# Side-chain swaps in a minibinder against a PABC domain-containing protein

Target sequence: MPQKTSQQEMNALFQVHMQQLAVCQTLYLLIHTTHPSLAPEITGMIVELENSELLPMLESPQTLPTKVEDASAVYEAHVAQAKTPAPIA

Starting binder sequence: PPLSEEEKEQLSLILTFFSKAKEHMKKVEKRMRRIVIRLMARFVRDVIKAIGGKSKRLAKLAKRMLKEVMAEFDVDDEEALEEIEEVD

The two are predicted to dock like this:
């Protein structure tokens, strides 16, 4: 049954997006320390996640660095393929 | 026509979010501004969706405000604007 309390819905929506914004700043600063040239791209990949996945990451300091390194590895692998096309045998 | 009281509350939330997002854009390098702009556009899109597209005036106003932020921070991102246009 859909909820009709639009103010509660708007406030919840606002809070969710405020969390995404806060994640963006935190991730950028963390990633820039280890990946200064790719920090915007890696941050973009991570903030595209759904909030159900993104918010638990922020609440666990040990989880966030792992996600950053995973995203960095994925992005750098894609970049390496683009810069040096793999031989297609 | 002038905005209803409900639309004014929704606009107030959009303005508050935009203010916070602009603070973030001042703290990050220029390449990050497009990502923040997309988060701003996503918030507007979700607000307009939540009201079922009932206020095309609010959508047009929010799109204009986003264009002004993009110009202020020297960002050119037509994809961000297109997300709002889907409810137009």
């Amino acid at each position: 049954m859909p909820q009709k309390t639009s103010q509660q819905e708007m406030n919840a929506l606002f809070q969710v997006h405020m969390q995404q914004l806060a994640v963006c700043q935190t991730l950028y600063l963390l990633i820039h320390t280890t990946h200064p040239s790719l920090a915007p791209e890696i941050t973009g990949m991570i903030v595209e996640l759904e909030n159900s996945e993104l918010l638990p990451m922020l609440e666990s300091p040990q989880t966030l660095p792992t996600k950053v390194e995973d995203a960095s590895a994925v992005y750098e692998a894609h970049v390496a393929q683009a810069k040096t096309p793999a031989p297609i045998a | 026509p002038p905005l209803s009281e409900e639309e004014k509350e929704q606009l107030s939330l959009i303005l508050t979010f935009f203010s916070k997002a602009k603070e973030h854009m001042k703290k990050v390098e220029k390449r990050m501004r497009r990502i923040v702009i997309r988060l701003m556009a996503r918030f507007v899109r979700d607000v307009i969706k939540a009201i079922g597209g009932k206020s095309k005036r609010l959508a047009k106003l929010a799109k204009r405000m986003l264009k002004e932020v993009m110009a202020e921070f020297d960002v050119d991102d037509e994809e961000a604007l297109e997300e709002i246009e889907e409810v137009d």

Our target is a PABC domain-containing protein from Coregonus sp. 'balchen', and our binder has 88 residues. The site is mostly helical. The binder's first helix lies against target Met10, Phe14, Met18 and Leu21, while its second runs from target Pro40 and Tyr28 toward His17 and Leu13.

Every structure and change in binding here is a computer prediction, with nothing measured. We compare each candidate with the incumbent, the best design so far.

## 1. V47I

We begin in the binder's second helix, where Val47 only grazes target Met10 and Leu13. With V47I, predicted binding is essentially unchanged. Isoleucine rests against both, but binder Phe43 loses target Leu13, so gain and loss may cancel.

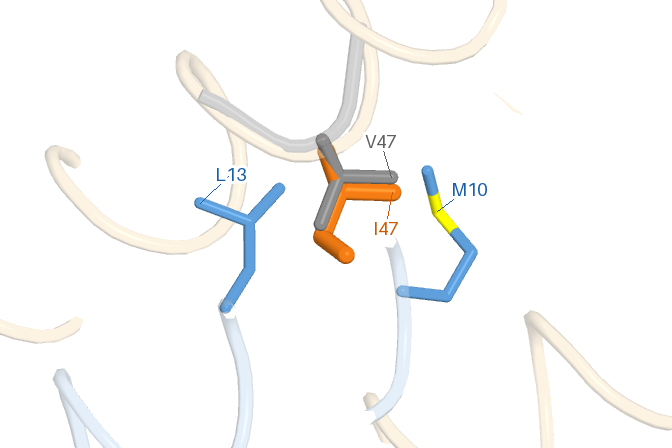
V47I beside target Met10 and Leu13, with the old side chain gray, the new one orange and target residues blue. In every panel, a dashed line is a polar contact in that particular model; some don't hold up in repeat predictions, and the text doesn't count them.

## 2. F43I

One turn back, binder Phe43 lies against target Leu13, Phe14 and His17. F43I is predicted to bind about as well as the incumbent. Isoleucine keeps only His17, while binder Arg31 gains a salt bridge to target Glu41. An aromatic ring appears dispensable here.

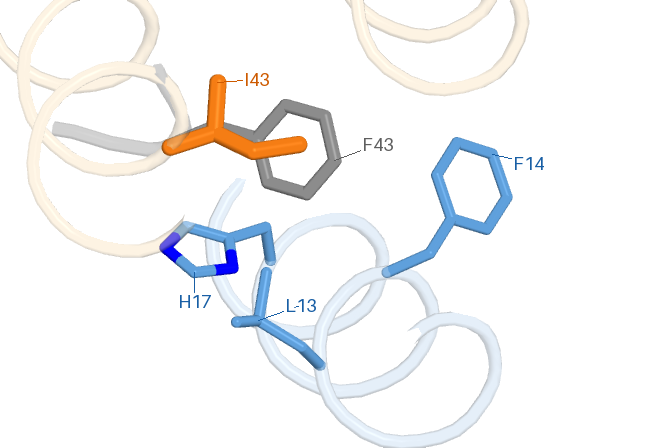
F43I with target Leu13, Phe14 and His17.

## 3. L13M

On the first helix, binder Leu13 touches target Met10 and Phe14. After L13M, predicted affinity stays about level. The flexible methionine keeps both and reaches target Asn11, although binder Arg42 loses its salt bridge to target Glu48. Either hydrophobic side chain seems to serve.

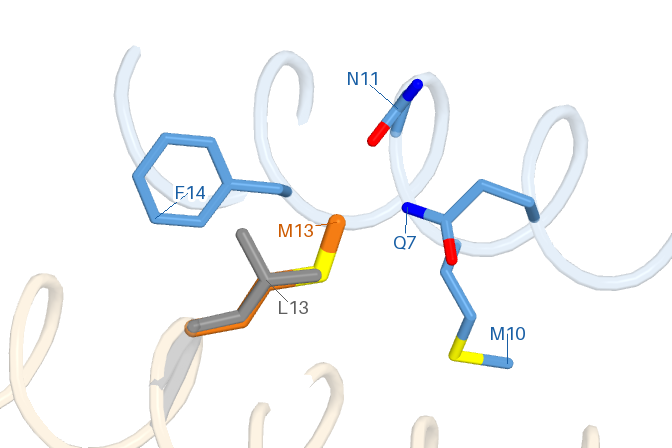
L13M with target Gln7, Met10, Asn11 and Phe14.

## 4. L39R

L39R puts a charge in the second helix, where binder Leu39 meets target Gln20, Leu21 and Cys24. Predicted binding hardly moves. Arginine hydrogen-bonds to Gln20 and still lies against Leu21 and Cys24, so its hydrocarbon stem probably stands in for leucine.

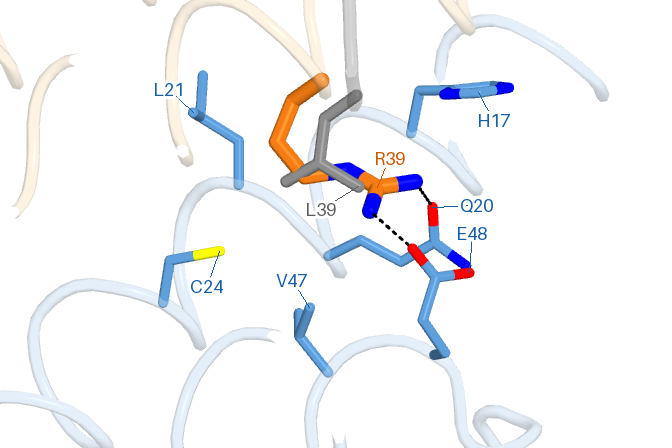
L39R among target His17, Gln20, Leu21, Cys24, Val47 and Glu48.

## 5. I35V

Binder Ile35, also in the second helix, sits against target Pro40 and Gly44. Trimming it with I35V is predicted to stabilize the complex, and this candidate becomes the incumbent.

Valine keeps only Gly44. Elsewhere, binder Leu13 reaches target Asn11 and binder Lys54 hydrogen-bonds to target Ser6, while the Arg42 salt bridge and the contact of binder Phe43 with target Phe14 disappear. A smaller side chain may let the helix settle differently, but the contacts offer no clear explanation.

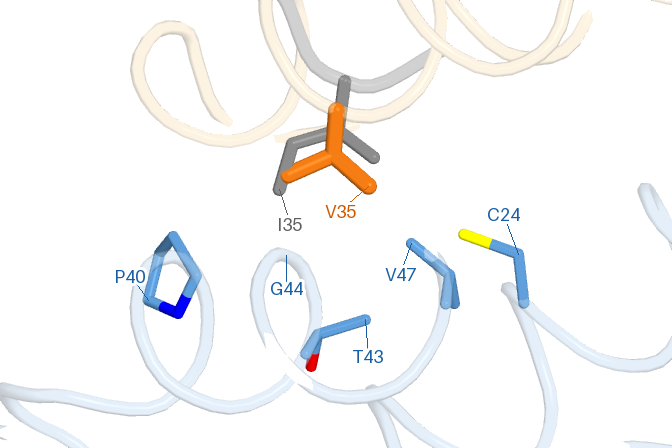
I35V near target Cys24, Pro40, Thr43, Gly44 and Val47.

## 6. F43H

We return to binder Phe43, now touching target Leu13 and His17. F43H is predicted to bind worse, so phenylalanine stays. Histidine hydrogen-bonds to His17 but lets go of Leu13. Isoleucine also lost Leu13, without a predicted penalty, so the likelier problem is polarity in a largely hydrophobic patch.

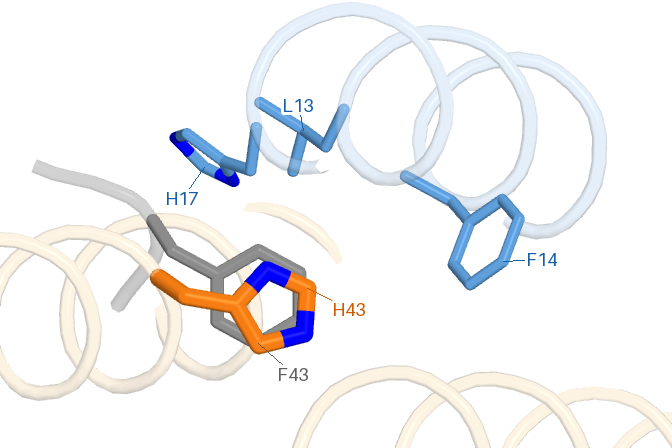
F43H with target Leu13, Phe14 and His17.

## 7. I14M

In the first helix, binder Ile14 contacts target Met10. With I14M, predicted affinity is lower. Methionine finds no lasting partner on the target, and the recently gained contacts with target Asn11 and Ser6 vanish. The stiffer, branched isoleucine may help hold this end of the interface in place.

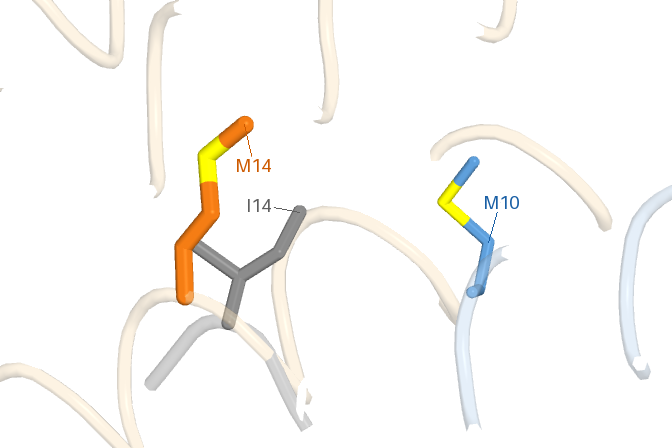
I14M beside target Met10.

## 8. I51F

Binder Ile51 approaches the same target Met10 from the second helix. I51F leaves predicted binding about where it was. The ring spreads over target Ser6, Glu9 and Met10, and binder Lys54 trades its hydrogen bond to Ser6 for a salt bridge to that glutamate. Covering mostly polar surface with a hydrophobic ring probably earns little.

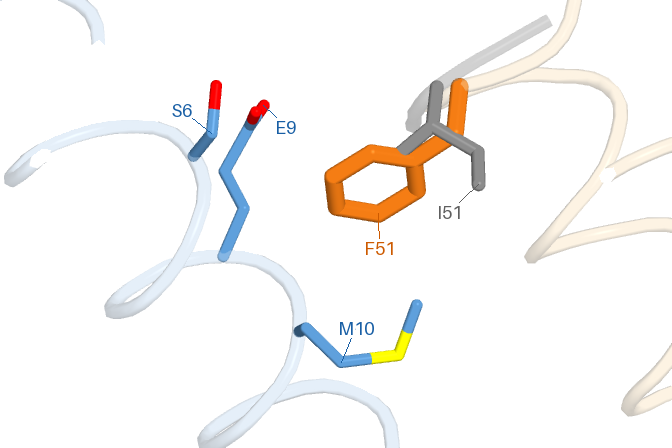
I51F with target Ser6, Glu9 and Met10.

## 9. E9L

The binder's own Glu9, early in the first helix, leans on target Gln7. For E9L, predicted affinity is much the same. Leucine makes the same contact, suggesting that the charge matters little here.

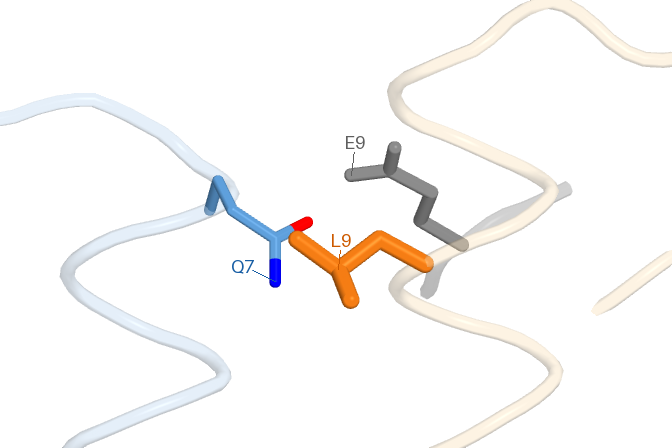
E9L beside target Gln7.

## 10. M32W

Near the start of the second helix, binder Met32 touches target Tyr28, Pro40 and Thr43. With M32W, predicted binding is improved, and we carry this swap forward alongside I35V.

Tryptophan lies against target Cys24, Leu27, Tyr28, Ile31, Thr43 and Ile46. Its broad ring seems to fill a hydrophobic pocket between target helices that methionine only skims. The neighboring loop adjusts too: binder Val28 meets target Tyr28, and binder Glu29 hydrogen-bonds to target His32. Meanwhile, binder Val35 leaves target Gly44.

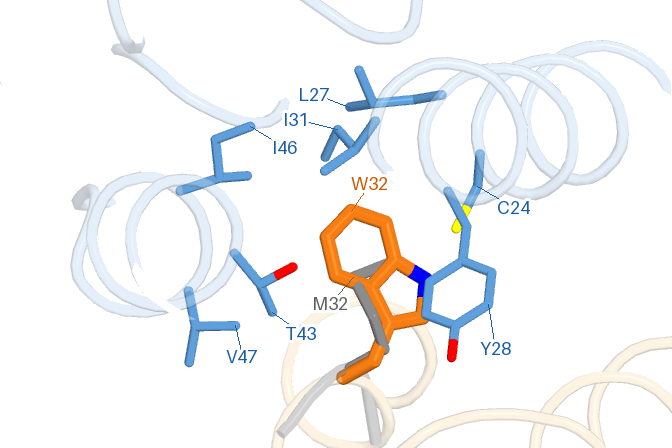
M32W, with the old binder laid onto the new pose, among target Cys24, Leu27, Tyr28, Ile31, Thr43, Ile46 and Val47.

## 11. K54R

Binder Lys54, in a loop, now just brushes target Ser6. K54R makes no appreciable difference to predicted binding. Arginine sits more fully against the serine, but such a peripheral contact probably counts for little.

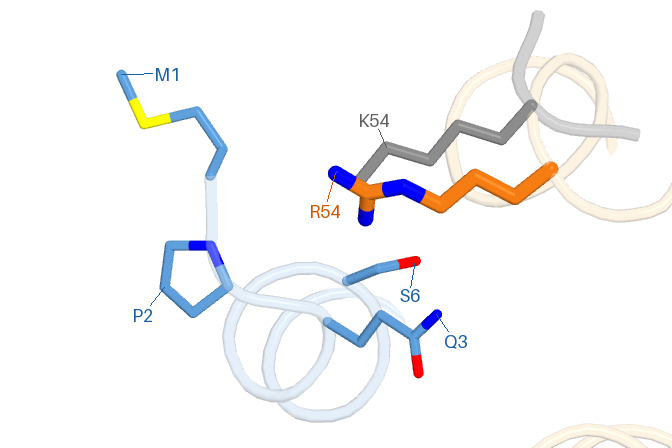
K54R near target Met1, Pro2, Gln3 and Ser6.

## 12. E9A

E9A shortens binder Glu9, which still rests on target Gln7. The candidate is predicted to bind about equally well. Alanine scarcely reaches Gln7, and together with the leucine result, this suggests that neither charge nor size matters much here.

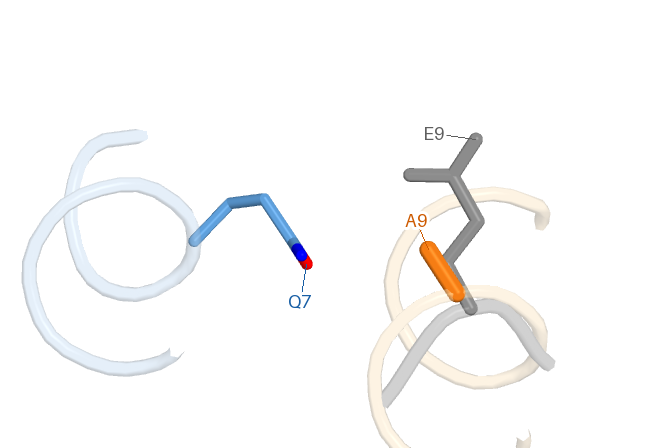
E9A beside target Gln7.

## 13. W32A

Next is W32A, at the binder tryptophan that touches target Cys24, Leu27, Tyr28, Ile31, Thr43 and Ile46. This swap is predicted to destabilize the complex greatly, and the incumbent stands.

Alanine touches only target Tyr28 and Pro40. Binder Arg34 also loses target Val47 and its salt bridge to Glu48. Emptying the pocket apparently costs both the buried surface and the fit of the surrounding helix.

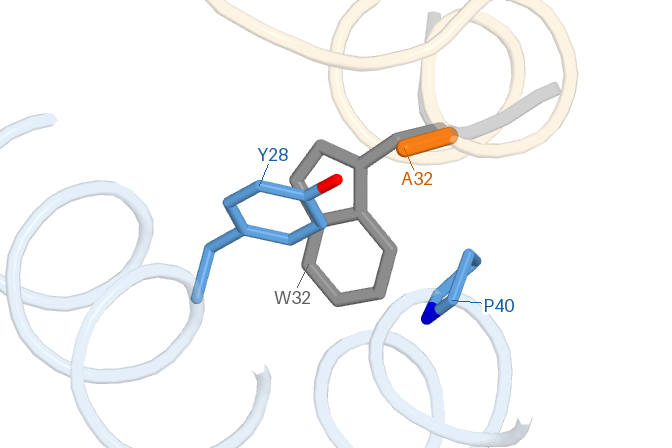
W32A, with the old binder laid onto the new pose, beside target Tyr28 and Pro40.

## 14. A50E

Late in the second helix, binder Ala50 touches target Glu9. With A50E, predicted binding is effectively unchanged. The new glutamate keeps the contact while bringing like charges together. Water may screen the repulsion at this edge, and binder Ile14 regains target Met10.

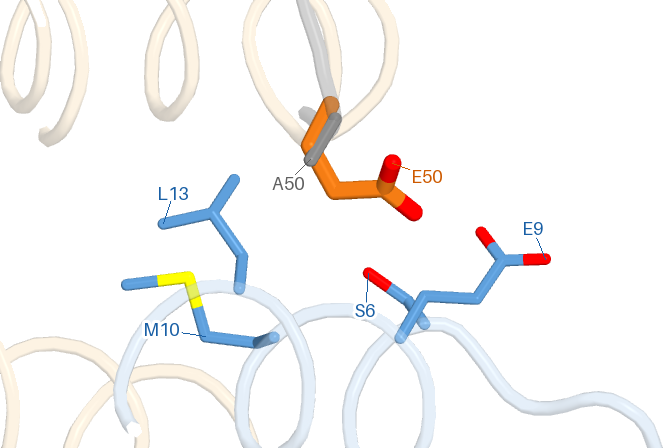
A50E with target Ser6, Glu9, Met10 and Leu13.

## 15. W32Q

W32Q places a medium-sized polar side chain where binder Trp32 occupies the pocket around target Leu27, Ile31 and Ile46. Predicted binding is reduced, so we keep tryptophan.

Like alanine, glutamine touches only target Tyr28 and Pro40, and binder Glu29 loses its hold on target Tyr28 and His32. The predicted loss is milder than with alanine, perhaps because glutamine offers more bulk and binder Arg42 regains target Glu48. Of the residues tried here, only tryptophan reaches deep into the pocket.

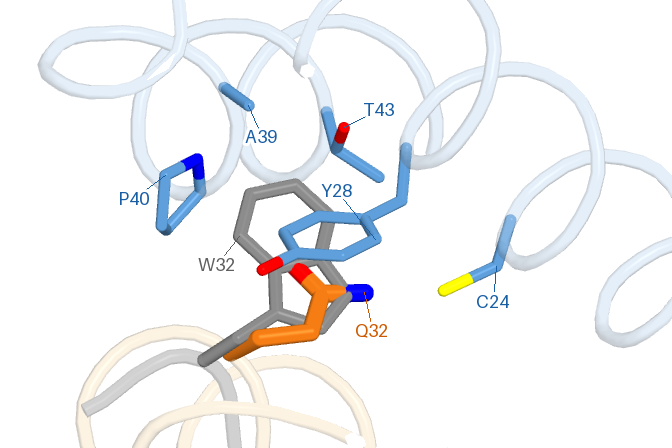
W32Q, with the old binder laid onto the new pose, near target Cys24, Tyr28, Ala39, Pro40 and Thr43.

## 16. D76S

Binder Asp76 lies in a loop with no persistent target contact. D76S leaves predicted affinity roughly level, as we might expect away from the interface. Serine has no partner either, though binder Arg38 picks up a hydrogen bond to target Asn51.

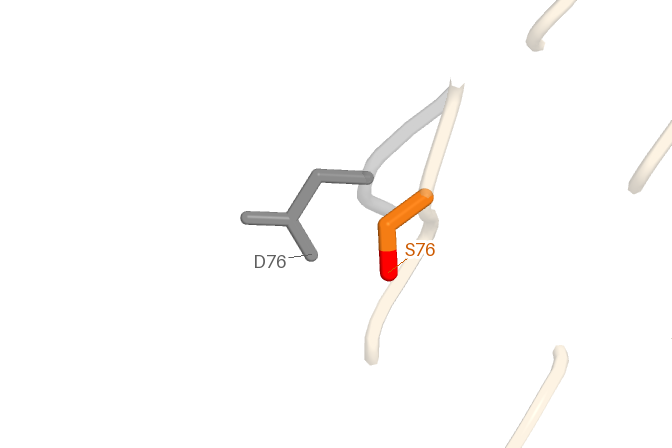
D76S, with no target residue close enough to be drawn.

## 17. E79D

In the fourth helix, binder Glu79 hydrogen-bonds to the backbone of target Asn51. E79D is predicted to bind about as well as the incumbent. The shorter aspartate loses that bond and sits near the like charge of target Glu50, but binder Arg38 now bonds to Asn51, which may compensate.

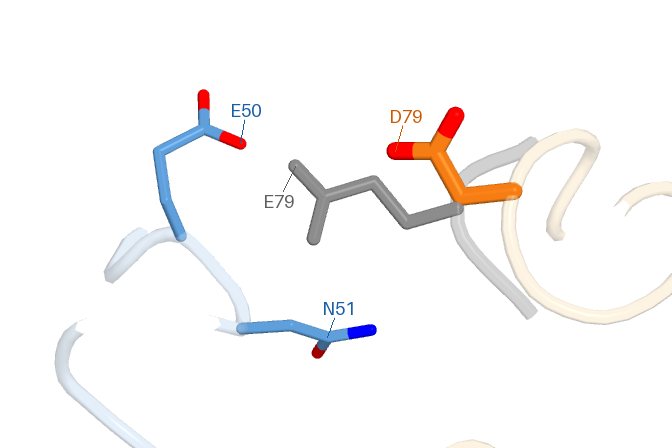
E79D with target Glu50 and Asn51.

## The best design

The best design is I35V+M32W, which is predicted to bind far better than the starting binder, with a confidently modelled interface.

Final binder sequence: PPLSEEEKEQLSLILTFFSKAKEHMKKVEKRWRRVVIRLMARFVRDVIKAIGGKSKRLAKLAKRMLKEVMAEFDVDDEEALEEIEEVD

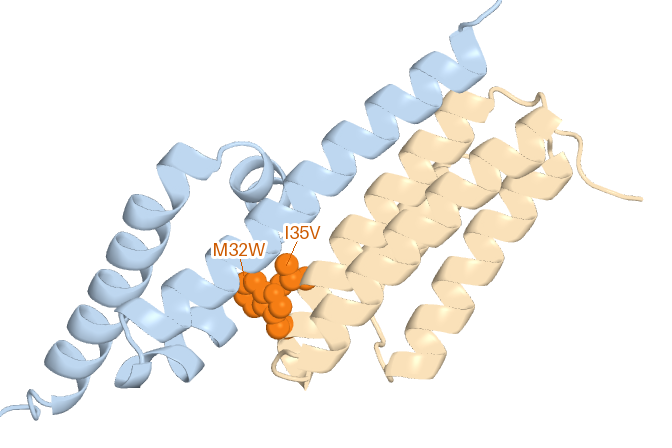
The whole final complex, with the target pale blue, the binder pale orange and the side chains that differ from the start as orange spheres.

## What this target wants

Above all, the predictions favor a large aromatic side chain at binder position 32, filling the pocket lined by target Cys24, Leu27, Tyr28, Ile31, Thr43 and Ile46. Tryptophan is the best of those tried. One turn along, they prefer valine to isoleucine at position 35, where it ends up against target Val47 and Leu54.

They also favor a nonpolar residue at binder position 43, facing target His17, and isoleucine over methionine at position 14. Binder Leu13 and Phe17 cover the stretch from target Met10 to Leu21, though Phe17 is never varied. Binder Leu39 lies against target Leu21, Cys24, Leu55 and Leu58; arginine is tolerated there, at least in the starting design.

The swaps to avoid are small or polar residues at binder position 32, histidine at 43 and methionine at 14. The changes tried at binder positions 9, 47, 50, 51, 54, 76 and 79 barely alter predicted binding, even when they add contacts. The predictions reward filling the hydrophobic pocket more than extending the edge of the interface.